# Editing a nanobody against a DUF2383 domain-containing protein

Our target was a DUF2383 domain-containing protein from Paracoccaceae: MEPNPLHPTLDADPSPTEALSELHTRLLDTVAGFDKALEKAEPDFARIVRAFLDLHRDHANATGDMLARAGHDPGRDGSVFGTVNRGLVEVRSWFDRIDIEQMDALVQAEKHLLEAFDIAIASIADDQRKAALGAMRDAQIALMDQHCPPS

Our starting nanobody, numbered sequentially along the chain, was: QVQLQESGGGTVQPGGSLKLSCSAAPELMSSDYAIGWFRQAPGQEREFVAGIKWGNGITYYADSVKGRFTISRDNAMNAVYLQMNSVKAEDTAVYYCAAGRGFAAFFLSEGTDYWGQGTQVTVSS

Every structure here, and every verdict on whether binding rose, fell or held, came from computation rather than measurement.

## I58Y, Y60V, F103V and L108S

We began with four edits. Binder I58 lay against target L55, while Y60 hydrogen-bonded to target H59 and covered A135, M136 and A139. Binder F103 touched target D58, H59, A62 and M136, and L108 met target Q128 and R129.

This design was predicted to bind far worse, and no reliable pose emerged. Shrinking three large side chains may have removed too much nonpolar surface.

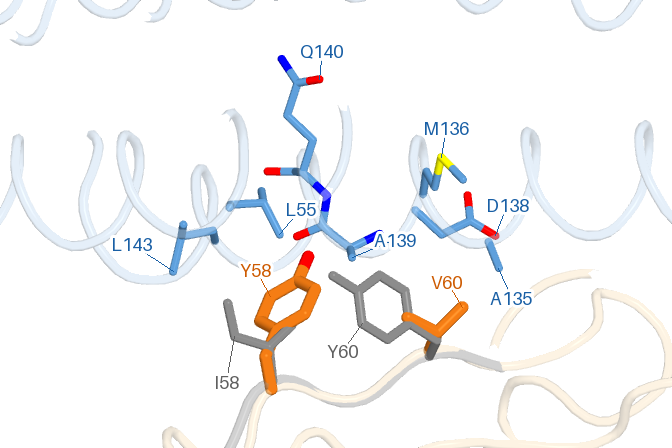
Y60V and I58Y laid onto the earlier pose near target L55, A135, M136 and A139, with old side chains gray, new ones orange and target residues blue. Each close-up shows one of several predicted models, with close polar atoms joined by dashes; some don't hold up in repeat predictions, and the text doesn't count them.

## T59W, F103I, A104N and G111W

Next, binder F103 changed alongside three peripheral residues: T59 grazed target A139, A104 grazed target A62 and D65, and G111 grazed target R69.

Predicted affinity was far lower. Without a trustworthy pose, we couldn't single out a cause.

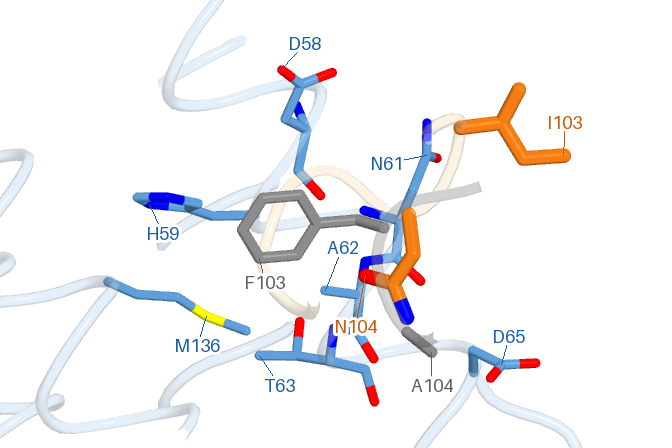
F103I and A104N laid onto the earlier pose near target D58, H59, A62 and D65.

## K53S, W54L, F107L and S109P

Binder K53 formed a salt bridge with target D58, and W54 had no lasting contact. Binder F107 rested on target A132, A135 and M136, while S109 brushed target Q128.

Predicted binding was about unchanged, so the starting design remained the current lead. S53 lost the bridge, L107 lost target A135, and P109 settled against target Q128. Gains and losses may have cancelled.

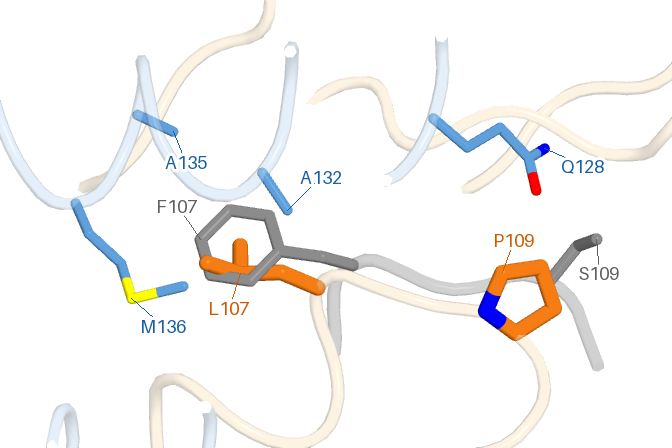
F107L and S109P with target Q128, A132, A135 and M136.

## T59P and S109P

Here prolines replaced two binder residues that only skimmed the target, T59 at A139 and S109 at Q128.

The pair was predicted to stabilize the complex, and this design became the current lead. Neither proline made much contact. However, binder E110 gained packing and a backbone hydrogen bond with target R69, and K53 leaned onto target D58. Proline restricts the backbone, so either edit may have helped position its loop.

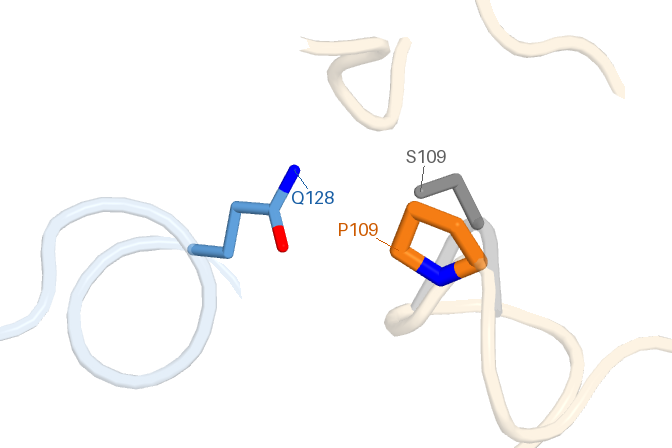
S109P beside target Q128.

## G111F

Now consider a single edit, at the binder's CDR3 glycine that just reached target R69.

It was expected to help, and we carried it forward. The ring lay against target D65 and R69, plausibly supplying surface that glycine lacked. Binder K53 also gained a salt bridge to target D54, and F103 gained contact with target N61.

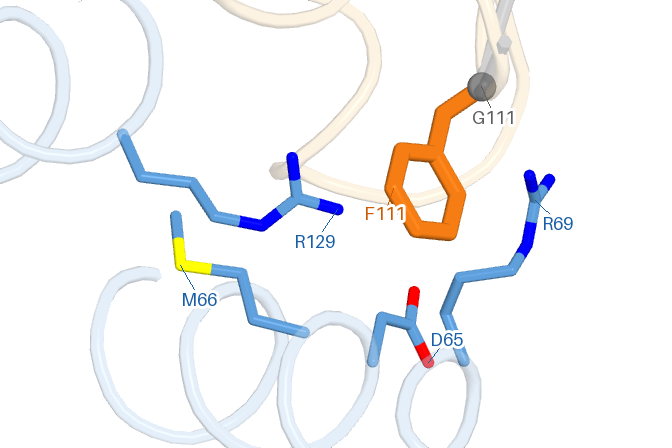
G111F with target D65, M66, R69 and R129.

## F107L and F111Y

In the current lead, binder F107 covered target A132, A135 and M136, and F111 covered target D65 and R69.

The design was predicted to bind worse. Y111 added a hydrogen bond to the backbone of target D65, but L107 gave up target A135, and binder F103 lost target N61. An extra hydrogen bond apparently guaranteed nothing.

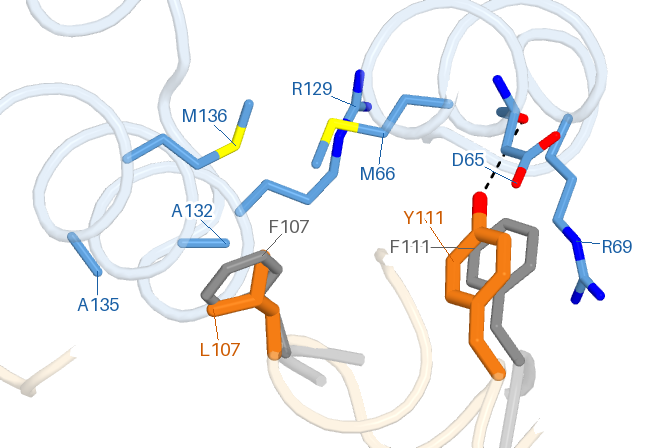
F111Y and F107L with target D65, R69, A132, A135 and M136.

## N56D, F103W, E110D and F111W

Binder N56 hydrogen-bonded to target D54, and F103 touched target D58, N61 and A62. Binder E110 and F111 shared target R69, with E110 also salt-bridging to target R129 and F111 touching target D65.

These edits were expected to hurt badly, and the pose became uncertain. Possible causes included repulsion between binder D56 and target D54, a shortened acid at 110, and crowding by the tryptophans.

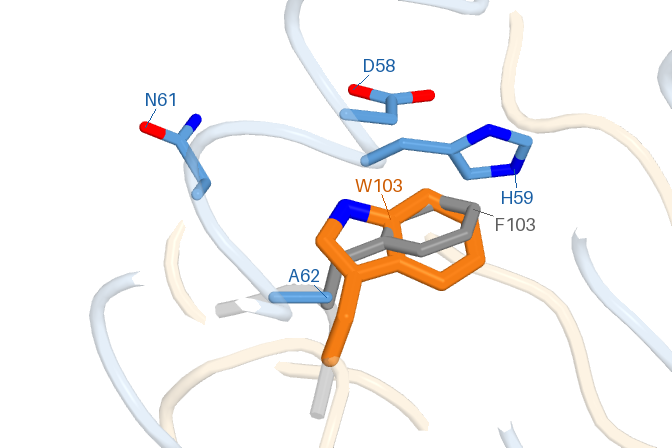
F103W with target D58, H59, N61 and A62.

## L28R

This edit put a charge in the binder's CDR1, where L28 had no persistent target contact.

Predicted affinity stayed about level, and the current lead stood. R28 made no lasting contact either. Binder K53 lost its bridge to target D54, and E110 its backbone bond to target R69, suggesting that neither was essential.

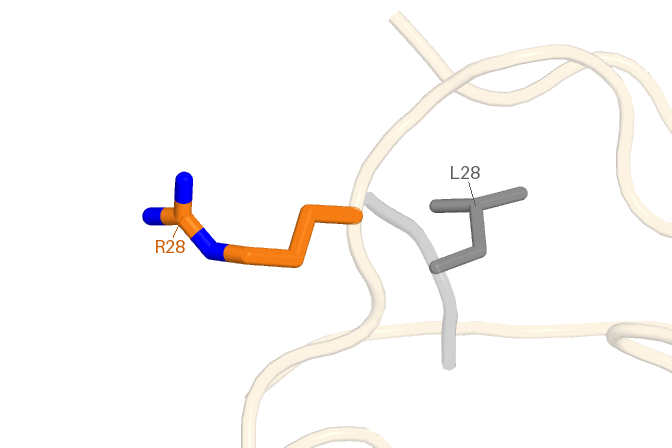
L28R, with the old binder laid onto the new pose and no target residue close enough to draw.

## Y60K, F103S, L108I and F111M

All four binder positions touched the target: Y60 around H59 and M136, F103 around D58 and A62, L108 at M66, Q128 and R129, and F111 at D65 and R69.

The combination was predicted to destabilize the complex severely, leaving no dependable pose. Putting lysine on Y60's largely nonpolar patch was one plausible cost.

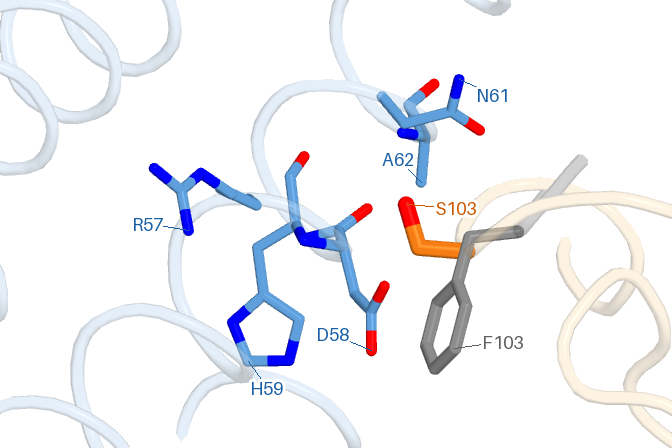
F103S laid onto the earlier pose near target D58, H59, N61 and A62.

## K53L

This time binder K53 changed alone. It had salt bridges to target D54 and D58.

Predicted affinity was far lower. Leucine scarcely reached target D58 and offered no charge, which probably mattered here. Yet the design containing K53S had held level, so the need for lysine seemed to depend on its surroundings.

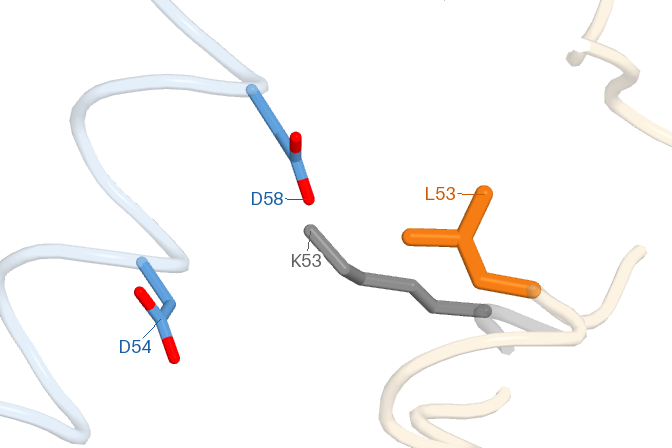
K53L with target D54 and D58.

## K53G, A104L, L108I and P109R

Besides binder K53 at those aspartates, this design changed A104, against target A62; L108, against target M66, Q128 and R129; and P109, near target Q128.

It was predicted to bind far worse. L104 reached target M66 and R109 made a backbone hydrogen bond with target Q128, but G53 lost contact and I108 left target M66. Binder Y60 also lost target H59, and R46 its bond to target Q128, suggesting a wider disturbance.

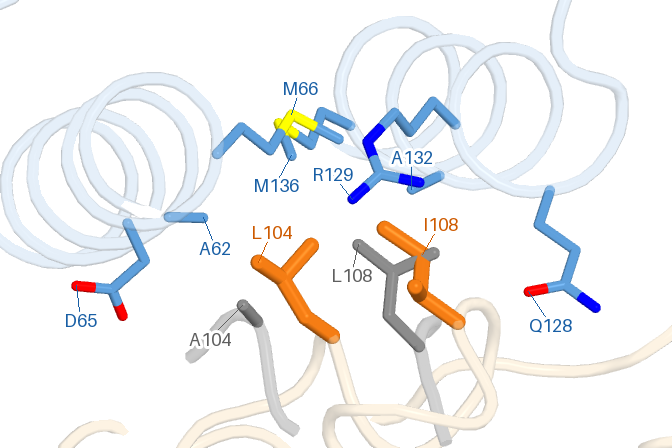
L108I and A104L with target A62, M66, Q128 and R129.

## I58L, F103Q, F107L and F111W

Binder I58 sat on target L55. The three binder phenylalanines met the target around D58 and A62 (F103), A132 and M136 (F107), and D65 and R69 (F111).

The set was expected to hurt. L58 kept target L55, and W111 added target M66 and a hydrogen bond to D65. But Q103 retained only target D58, L107 lost target A135, and binder L108 lost target M66. Those losses may have outweighed the gains.

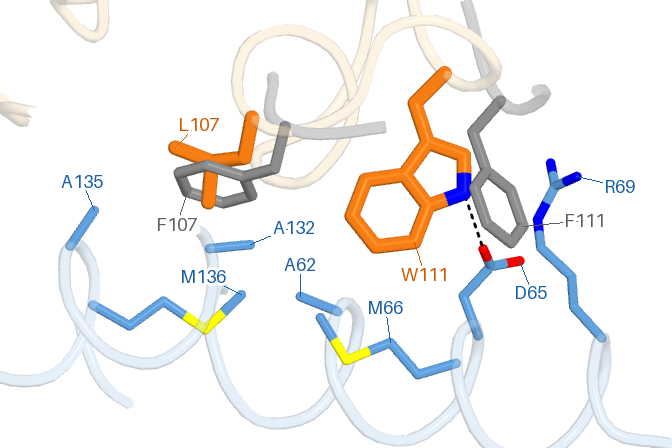
F111W and F107L with target D65, M66, R69, A132, A135 and M136.

## F111S

What about replacing only the binder's ring at target D65 and R69 with serine?

Predicted binding was about the same, and the current lead kept F111. Serine hydrogen-bonded to both target residues, and binder A104 gained contact with target D65. This charged patch apparently accepted polar bonds in place of a ring.

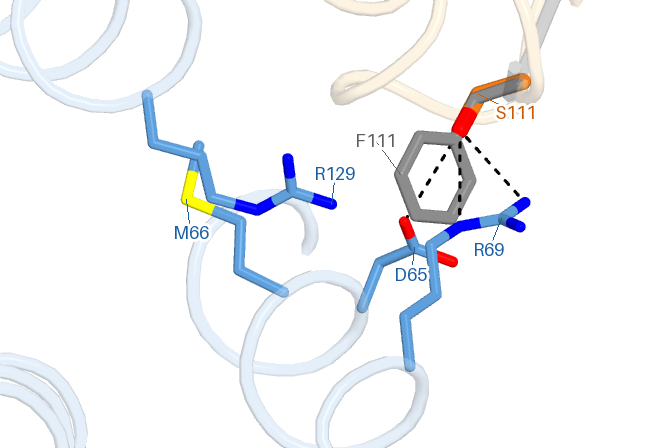
F111S with target D65, M66, R69 and R129.

## P59L, Y60F, G102D and F103I

Binder P59 had no lasting contact, Y60 hydrogen-bonded to target H59, G102 skimmed target N61 and D65, and F103 touched target D58, N61 and A62.

Predicted affinity fell sharply. F60, lacking the hydroxyl, lost target H59 and M136. I103 lost target N61, and D102 brought negative charge near target D65. Any of these could have contributed.

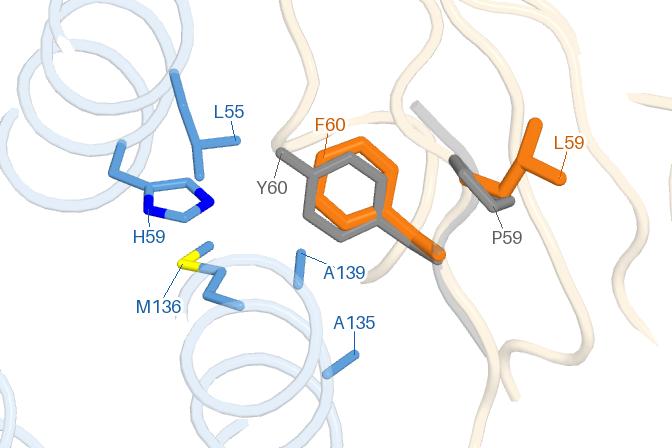
Y60F and P59L with target H59, A135, M136 and A139.

## M29L, K53L, F103A and F107L

Binder M29 had no persistent contact, and K53 bridged to target D54 and D58. Binder F103 lay on target D58, N61 and A62, and F107 on target A132, A135 and M136.

This design was predicted to bind better and became the current lead. L29 stayed clear, L53 only grazed target D58, and L107 kept target A132 and M136. A103 made a backbone hydrogen bond with target D58, while binder L108 gained target A132 and F111 gained target M66.

Remember that K53L alone had been predicted to hurt badly. Perhaps the smaller side chains let CDR3 settle differently and compensate, but the contacts didn't fully explain the reversal, and no edit could take sole credit.

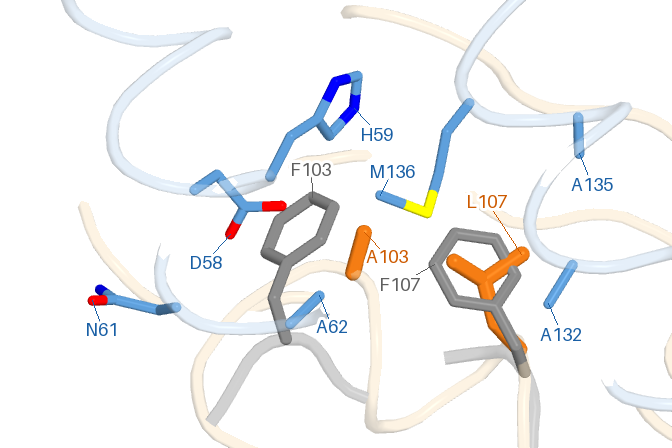
F107L and F103A with target D58, A62, A132 and M136.

## What the predictions favored

That design was the best overall, predicted to bind far better than the start, with a confidently modelled interface. It carried M29L, K53L, T59P, F103A, F107L, S109P and G111F.

Its sequence was: QVQLQESGGGTVQPGGSLKLSCSAAPELLSSDYAIGWFRQAPGQEREFVAGILWGNGIPYYADSVKGRFTISRDNAMNAVYLQMNSVKAEDTAVYYCAAGRGAAAFLLPEFTDYWGQGTQVTVSS

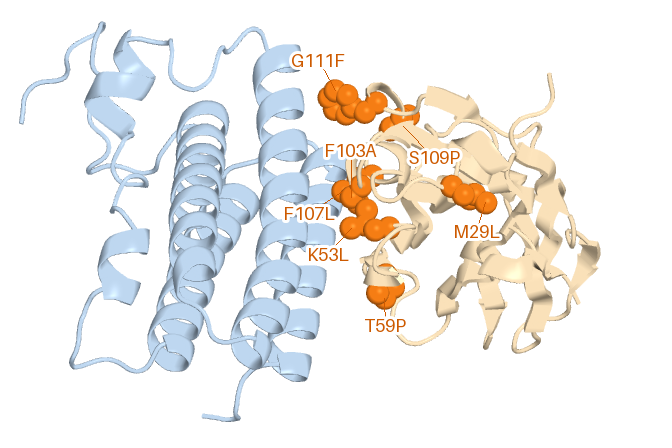
The whole final complex, with the target pale blue, the binder pale orange and side chains that differ from the start as orange spheres.

So what did this target want? The predictions favored nonpolar coverage of its helices: binder I58 on target L55, F48 on target A135, and L107 and L108 around target M66, A132 and M136. They favored tyrosine at binder 60, with its ring over target A135, M136 and A139 and its hydrogen bond to target H59. Every design that replaced it scored far lower in predicted binding, though always with other edits.

At the charged edges, the favored design paired binder E110 with target R69 and R129, and K66 with target D138. Position 111 suited phenylalanine or serine against target D65 and R69, and prolines at 59 and 109 were favored together.

The predictions argued against removing binder K53 on its own and, more tentatively, against adding acids near target D54 or D65. Binder positions 53, 103 and 107 were best judged as a group, since their favored leucine, alanine and leucine arrived together.